The target was a sensor of an ECF-type sigma factor, or one domain of it, with the sequence: MNKKALALYILLFGTFLAHAQGPVRDRIKTLKVAFITEHVGLTSKEAQEFWPIYNDHEEIMEDIRRKERAELRNNIANAQELSTNESEQLLDNLIALQFNKQKAEQEFLSKLRTVIPAKKVLLLVKAEEDFKRQMIQQFRKRRGRD

The starting design was a 70-residue minibinder: MSEFSREDVEFAVEIVKLFSDGDGSFEDRLKEEGVDEDVARFLASMFQYLEDNGLDPDEVLEVFASEESA

The predicted pose of the binder on its target:
Amino acid sequence: MNKKALALYILLFGTFLAHAQGPVRDRIKTLKVAFITEHVGLTSKEAQEFWPIYNDHEEIMEDIRRKERAELRNNIANAQELSTNESEQLLDNLIALQFNKQKAEQEFLSKLRTVIPAKKVLLLVKAEEDFKRQMIQQFRKRRGRD
Amino acid sequence: MSEFSREDVEFAVEIVKLFSDGDGSFEDRLKEEGVDEDVARFLASMFQYLEDNGLDPDEVLEVFASEESA
């Protein structure tokens, strides 16, 4: 690579990074994508099939969590004032949400094993735990607490 | 003055999203990973506030912006 091409590459890459410096959320999402791709060892073909499934699952889980928060917000704080019917409806809703969460997780793993080897599905489970730890450690370092 | 900058709060919101389904104390998990007790309490309080009010984690940033202006 000649010096002129290298300088152009560095300039273009630096400009791209500056434009990609969006909200913290977008940066963390980009880090997560890179982290999972590397630690699972996704090939280009596997990534094309994996990420739509992964992203759909994240949306499903976020929706379930949002509904769960809404049920708890509106009802558990005032549980003593709930009627019998209201209490039964709340409990039914919470049980249904727990069931849906478990079902979504089961379906996710089942879908993934059809597009990547089972070993890589297990590596994903590990990578998600490792990413959580990495984010906590980056938060500690970012704050500069000595 | 403020130990928690806007970016710190944004980062904390994303961490809360990663741990949204903890069975044990969210605060205890943070302490296991070496987070200082006062920082862990802050994150746990934000998590509890979101759960109590059924709020999208991103709405925490609006509260922080208003407090920062005061």
């Amino acid at each position: 690579m000649n010096k002129k091409a290298l300088a152009l590459y560095i300039l273009l890459f630096g400009t791209f990074l500056a434009h990609a410096q969006g909200p913290v959320r977008d940066r963390i999402k980009t880090l997560k994508v890179a982290f999972i791709t590397e630690h699972v060892g996704l090939t280009s073909k596997e990534a094309q099939e994996f990420w739509p499934i992964y992203n759909d699952h994240e949306e499903i889980m976020e929706d379930i969590r949002r509904k769960e928060r809404a049920e708890l917000r509106n009802n558990i704080a005032n549980a003593q004032e709930l009627s019998t019917n209201e209490s039964e409806q709340l409990l039914d809703n919470l049980i249904a949400l727990q069931f849906n969460k478990q079902k979504a997780e089961q379906e996710f793993l089942s879908k993934l094993r059809t597009v990547i080897p089972a070993k890589k599905v297990l590596l994903l489970v590990k990578a998600e735990e490792d990413f959580k730890r990495q984010m906590i450690q980056q938060f500690r370092k970012r704050r500069g607490r000595d | 003055m403020s130990e928690f900058s806007r970016e710190d709060v944004e980062f904390a919101v994303e961490i809360v999203k990663l741990f949204s389904d903890g069975d044990g104390s969210f605060e205890d998990r943070l302490k296991e990973e070496g987070v200082d007790e006062d920082v862990a309490r802050f994150l746990a309080s934000m998590f509890q506030y979101l759960e109590d009010n059924g709020l999208d984690p991103d709405e925490v940033l609006e509260v922080f912006a208003s407090e920062e202006s005061a």

The site was largely helical. Target residues Ile28, Phe131, Met135, Ile136 and Phe139 formed a hydrophobic patch amid many basic side chains. The binder laid its first helix across this patch, with its other three helices and its loops adding further contacts. All structures were computed, as was each verdict on binding; nothing was measured.

Trial 1 made the replacement D36E in a binder loop, where the aspartate formed a salt bridge with target Arg145. With D36E in place, the target was predicted to be engaged about as well as by the starting design, which remained the current lead. The pose shifted, and the longer glutamate paired with target Arg140, apparently trading one salt bridge for a comparable one.

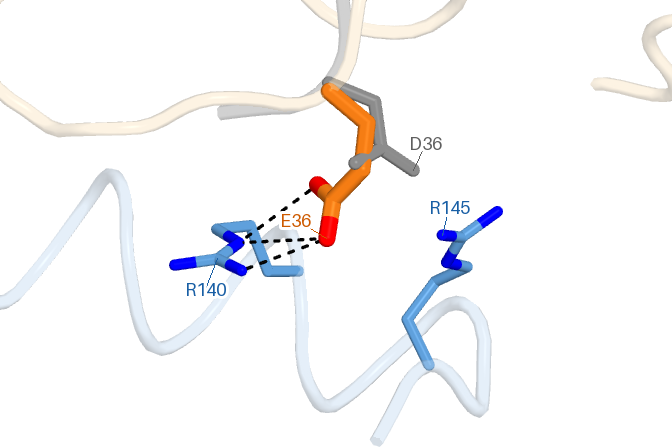
D36E is shown with target Arg140 and Arg145, the old side chain in gray, the new one in orange and target residues in blue. Each close-up shows one of several predicted models, with close polar atoms joined by dashes; the text follows the consensus of the predictions, so the two can differ.

Trial 2 combined S2K+K17R+R29M. Binder Ser2 had no lasting contact, Lys17 in helix 1 grazed target Arg25, and Arg29 in helix 2 lay near the similarly charged target Lys132. Versus the current lead, the variant was predicted to bind far better, and all three replacements were carried forward. Lys2 brushed target Arg143, Arg17 rested against target Arg25, and Met29 packed against target Lys132, Arg133 and Ile136. Binder Glu32 also gained a salt bridge to target Arg133. Exchanging repulsion for nonpolar packing at position 29 was a plausible contributor, although no replacement was isolated here.

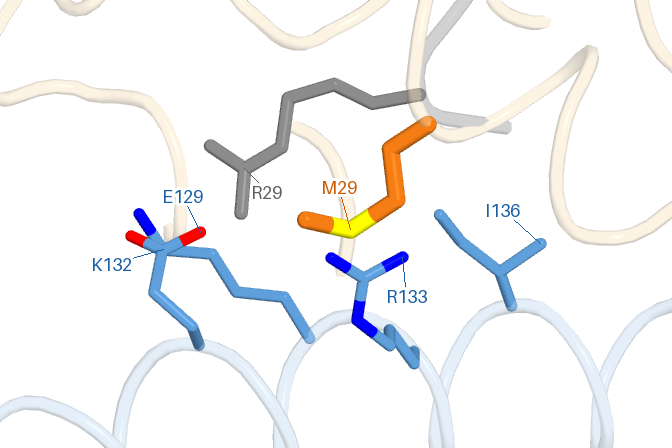
R29M is shown with target Glu129, Lys132, Arg133 and Ile136.

Trial 3 introduced L18W in helix 1, where the leucine sat against target Phe131, Lys132 and Met135. The predicted consequence was greatly weakened binding. The tryptophan kept the first two contacts but lost Met135, suggesting that its broad, rigid ring fitted this spot less well than a branched aliphatic chain.

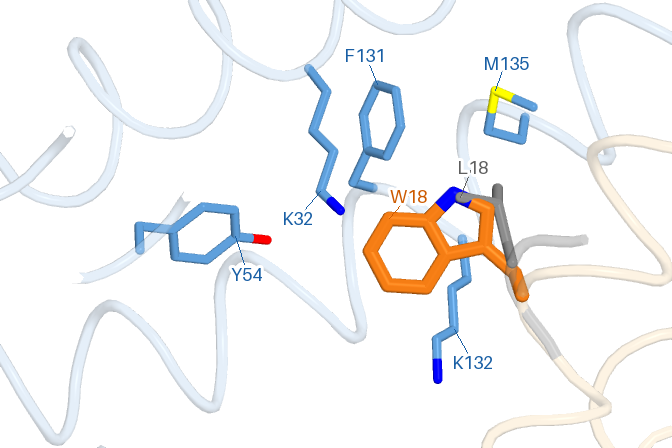
L18W is shown with target residues including Phe131, Lys132 and Met135.

Trial 4 tested A12V+D21T+G34T. Binder Ala12 in helix 1 touched target Phe139; in the loops, Asp21 grazed target Arg65 and Lys101, and Gly34 grazed target Arg140. The combination was expected to make a looser binder than the current lead. Val12 still met target Phe139, while Thr21 reached target Leu72 and Thr34 lay against target Arg140. However, binder Phe19 lost target Ile136, and binder Ser20 lost target Arg65. These losses may have outweighed the gains, but no single replacement could be blamed.

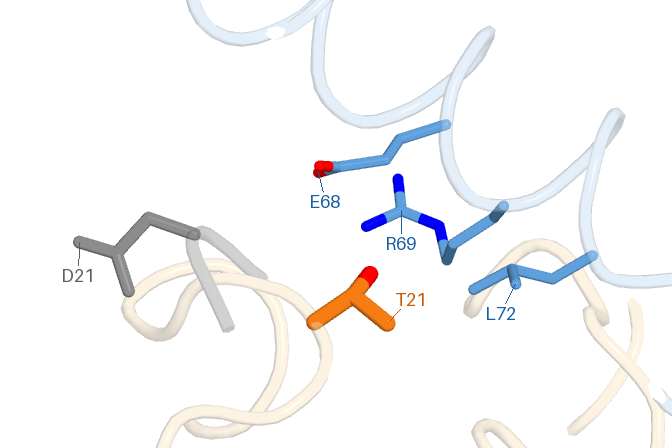
D21T is shown with target Glu68, Arg69 and Leu72.

Trial 5 placed S25R in helix 2, at a serine with no persistent target contact. With S25R in place, the target was predicted to be engaged better, and the variant became the current lead. The new arginine lay near target Arg133, a pairing of like charges that did not explain the gain.

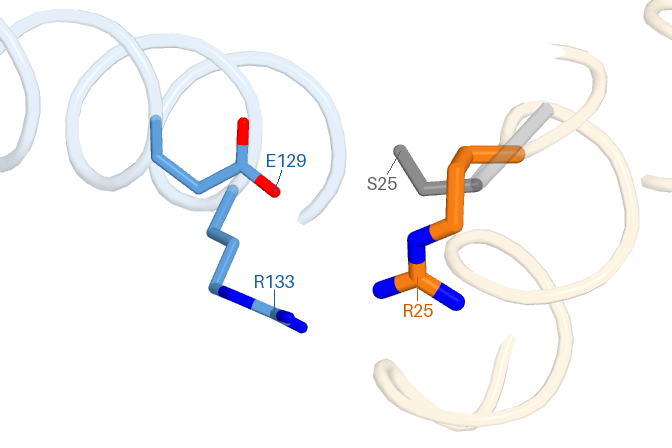
S25R is shown with target Glu129 and Arg133.

Trial 6 combined F11E+I15Y+M29N. In helix 1, Phe11 contacted target Ile28, Met135, Gln138, Phe139 and Arg142, and Ile15 contacted target Met135, Ile136 and Phe139. Binder Met29 lay across target Glu129, Lys132, Arg133 and Ile136. Against the current lead, the variant was computed to bind far worse. It could not be placed reliably on the target. Putting charged or polar groups against the hydrophobic patch probably disrupted packing, though the individual effects were not separable.

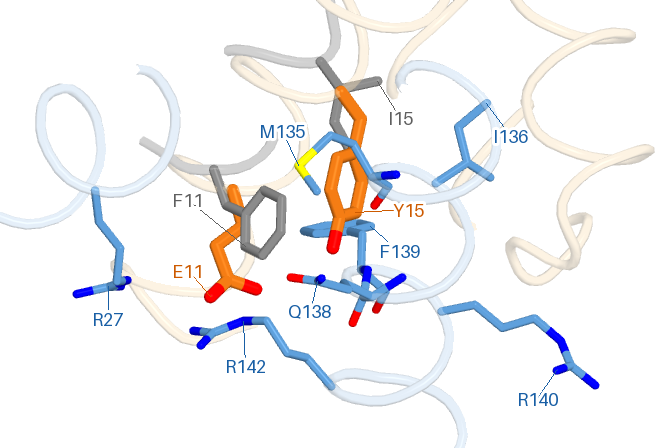
F11E and I15Y are overlaid on the earlier pose, with target residues including Met135, Ile136 and Phe139.

Trial 7 made L43Y in helix 3, where the leucine touched target Phe139. The modelled consequence was much weaker binding. The tyrosine kept that contact, but the pose shifted, binder Ile15 parted from target Phe139, and binder Glu3 lost a backbone hydrogen bond with target Arg143. The larger ring may have displaced its neighbors.

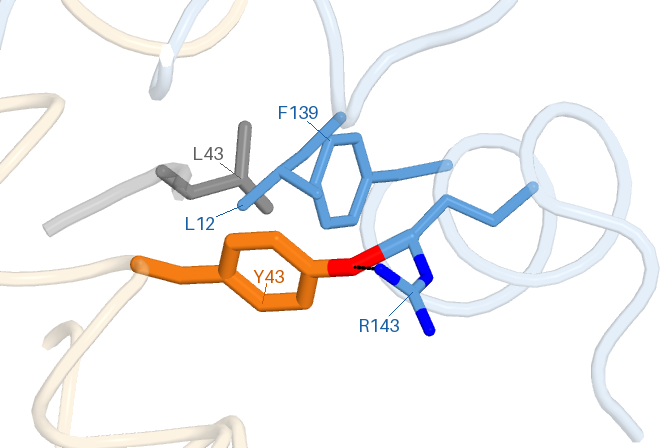
L43Y is shown with target Leu12, Phe139 and Arg143.

Trial 8 introduced E33Y in helix 2. The glutamate lay against target Arg133, Ile136 and Gln137, with a salt bridge to Arg133 and hydrogen bonds to Gln137. E33Y was predicted to make the binder far looser than the current lead. The tyrosine formed hydrogen bonds with target Arg133 and, through the backbone, Arg140, but lost the salt bridge, the Gln137 hydrogen bonds and the Ile136 contact. A neutral ring appeared to be a poor substitute for the carboxylate.

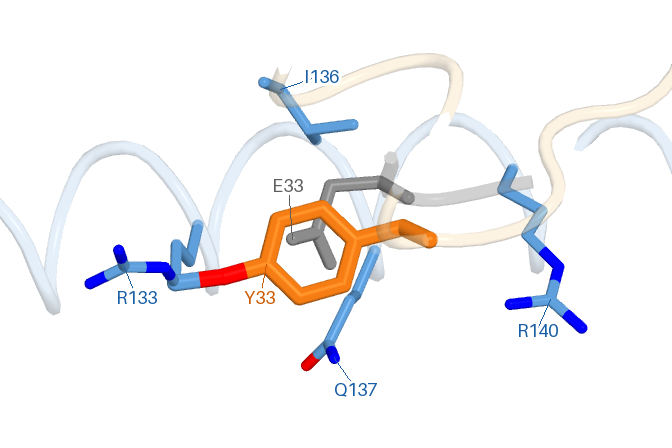
E33Y is shown with target Arg133, Ile136, Gln137 and Arg140.

Trial 9 tested N53V in helix 3, where the asparagine shared a backbone hydrogen bond with target Arg73. With valine there, predicted engagement was far poorer than for the current lead. Val53 only skimmed that arginine, and the hydrogen bond was gone. A beta-branched residue may have disfavored the backbone shape needed here.

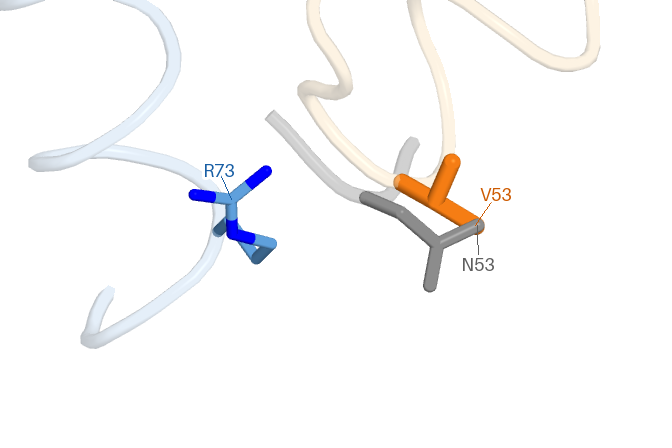
N53V is shown with target Arg73.

Trial 10 made R17Y in helix 1, where the arginine rested against target Arg25 despite their like charges. Relative to the current lead, the variant was predicted to bind worse. The tyrosine found no stable partner, and binder Leu18 lost contact with target Lys132, although binder Glu14 gained a salt bridge to target Arg25. The lost packing seemed to matter more than the relief of repulsion.

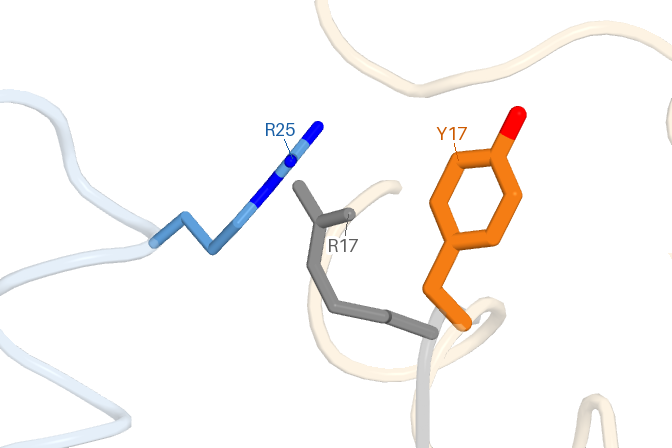
R17Y is shown with target Arg25.

Trial 11 applied L18R to the leucine that contacted target Phe131, Lys132 and Met135. The computed result was severely weakened binding. No dependable pose emerged. A positive charge was probably ill suited to a nonpolar spot beside a lysine; together with L18W, this suggested that both shape and polarity mattered.

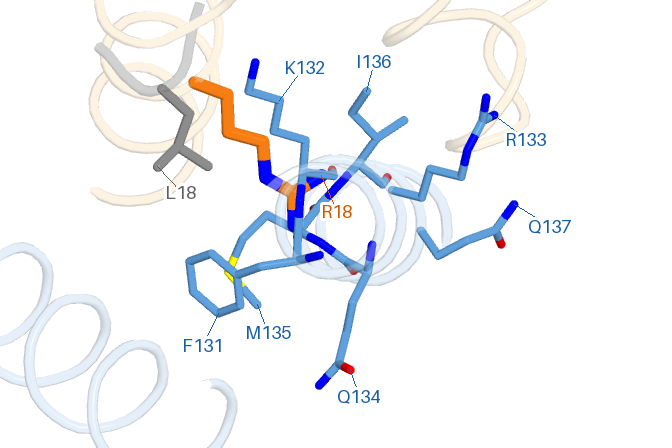
L18R is overlaid on the earlier pose, with target residues including Phe131, Lys132 and Met135.

Trial 12 combined R25N+M29Q+E33Y in helix 2. Binder Arg25 lay near target Arg133, while Met29 and Glu33 together covered target Glu129, Lys132, Arg133, Ile136 and Gln137. The set was expected to yield a much looser binder than the current lead. Its placement on the target was uncertain. E33Y had already been damaging alone, so the cost of the other two replacements remained unknown.

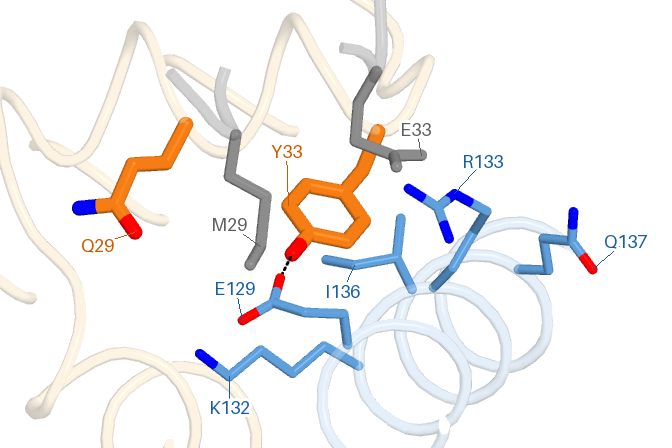
E33Y and M29Q are shown with target Glu129, Lys132, Arg133, Ile136 and Gln137.

Trial 13 introduced D56L in the loop before helix 4, where the aspartate formed a salt bridge with target Arg66 and lay near target Glu62. With D56L in place, the target was modelled as far less well engaged than by the current lead. The leucine made only glancing contact with target Arg66 and Arg69. It probably gave up a useful charge pair without finding packing in return.

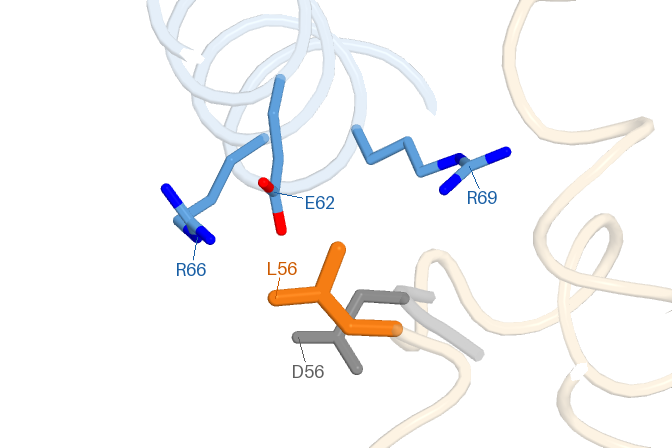
D56L is shown with target Glu62, Arg66 and Arg69.

Trial 14 made M29K at the methionine spanning target Glu129, Lys132, Arg133 and Ile136. Versus the current lead, M29K was predicted to bind far worse. The lysine formed a salt bridge with target Glu129 but lost the methionine's packing, and binder Phe11 lost target Ile28. This pointed to a preference for a nonpolar chain at position 29, consistent with the poorer designs carrying arginine, asparagine or glutamine there.

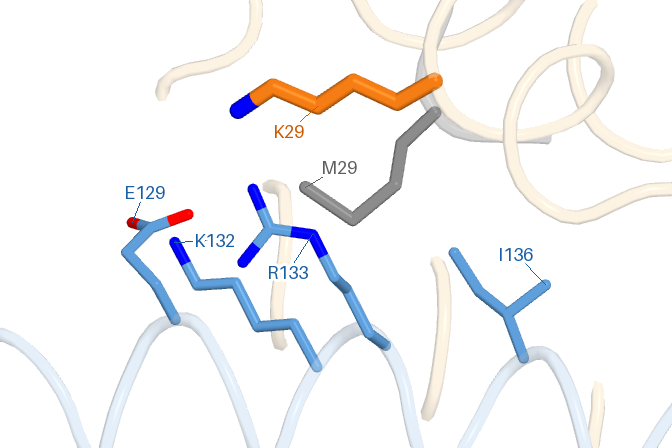
M29K is shown with target Glu129, Lys132, Arg133 and Ile136.

Trial 15 tested V39D in helix 3, where the valine touched target Phe139. The predicted consequence was strengthened binding, and the variant became the current lead. The aspartate retained that contact and added packing and a salt bridge with target Arg143. Elsewhere, binder Glu7 and Asp56 gained salt bridges to target Arg27 and Arg69, respectively. Position 39 apparently lay at the edge of the patch, where an acid could reach a basic partner.

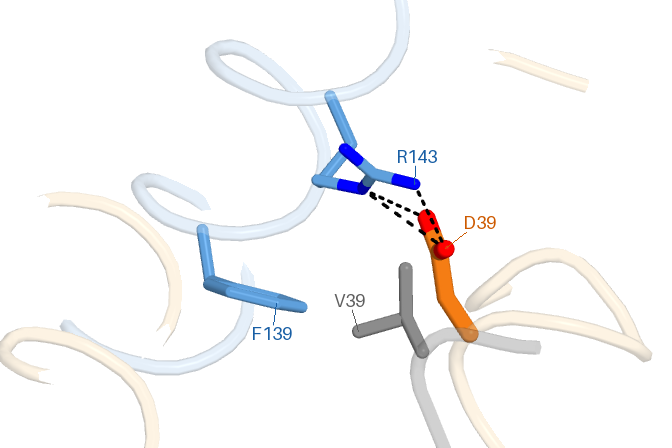
V39D is shown with target Phe139 and Arg143.

Trial 16 applied E33R to the glutamate that paired with target Arg133, touched Ile136 and hydrogen-bonded to Gln137. By prediction, this made the binder far looser than the current lead. No reliable binding arrangement was found. Charge reversal likely turned attraction to target Arg133 into repulsion and, like E33Y, removed the carboxylate.

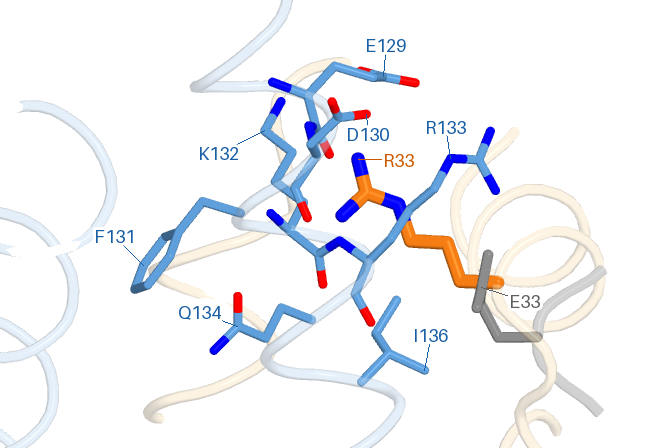
E33R is overlaid on the earlier pose, with target residues including Lys132, Arg133 and Ile136.

Trial 17 made R41Q in helix 3, at an arginine without a consistent target contact. With R41Q in place, predicted engagement roughly matched that of the current lead, which was retained. The glutamine likewise had no regular partner, suggesting that the position lay outside the interface.

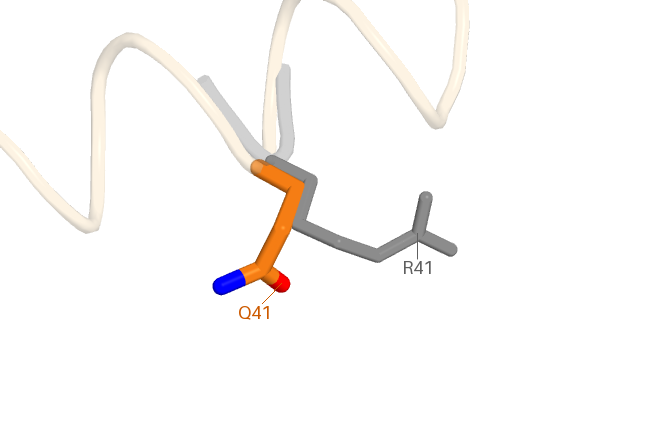
R41Q is shown, with no target residue near enough to be drawn.

Trial 18 introduced D36P at the loop aspartate, which by then held no sustained contact with the target. The variant was computed to bind about as well as the current lead and was not adopted. The proline rested against target Arg140, with which binder Glu33 gained a backbone hydrogen bond. As with D36E, contacts near this loop seemed able to change with little net effect.

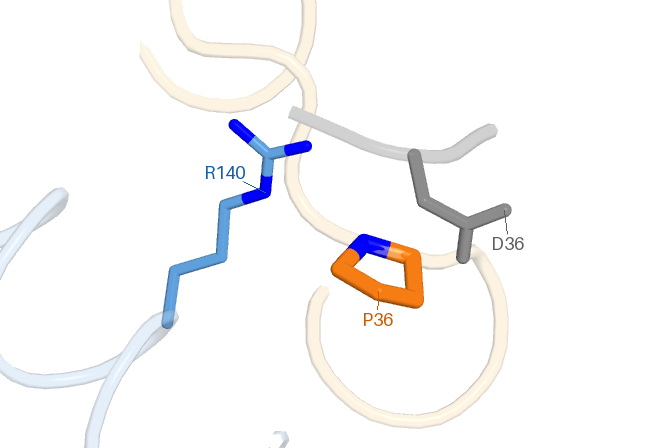
D36P is shown with target Arg140.

The best design overall came from trial 15 and carried S2K+K17R+S25R+R29M+V39D. It was predicted to bind far better than the starting design, and its interface was modelled with confidence.

Its sequence was: MKEFSREDVEFAVEIVRLFSDGDGRFEDMLKEEGVDEDDARFLASMFQYLEDNGLDPDEVLEVFASEESA

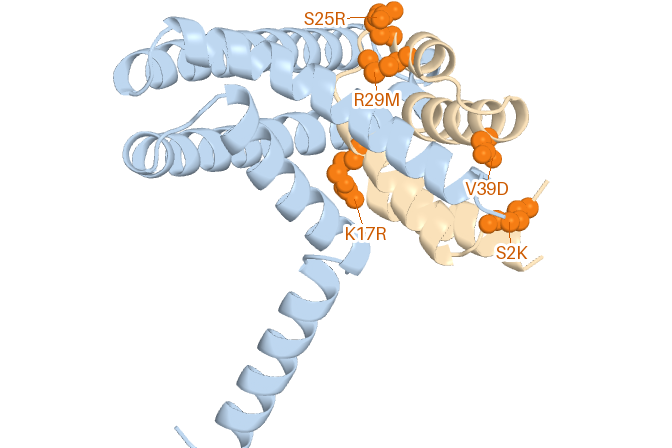
The whole final complex is shown with the target in pale blue, the binder in pale orange and side chains that differ from the start as orange spheres.

Taken together, the predictions favored a nonpolar center bordered by acidic residues. Binder Phe11, Ile15, Leu18 and Phe19 covered the target's hydrophobic patch, supported by Met29, Leu30 and Leu43. Single replacements supported leucine at positions 18 and 43 and a flexible nonpolar chain at 29. Phe11 and Ile15 were changed only in combination, and Phe19 and Leu30 not at all, so their roles were inferred mainly from contacts.

Around that center, the predictions favored carboxylates within reach of target arginines: binder Glu33 with Arg133, Asp39 with Arg143, and Asp56 with Arg66 or Arg69. They also preferred asparagine to valine at binder position 53. Charge alone was an incomplete guide, since arginine outperformed tyrosine at binder position 17 and serine at 25 despite nearby target arginines. Positions 36 and 41 tolerated the replacements tried. The changes to avoid, by these predictions, were bulky aromatic rings at 18 or 43, positive charge at 18, 29 or 33, and loss of the acids at 33 or 56.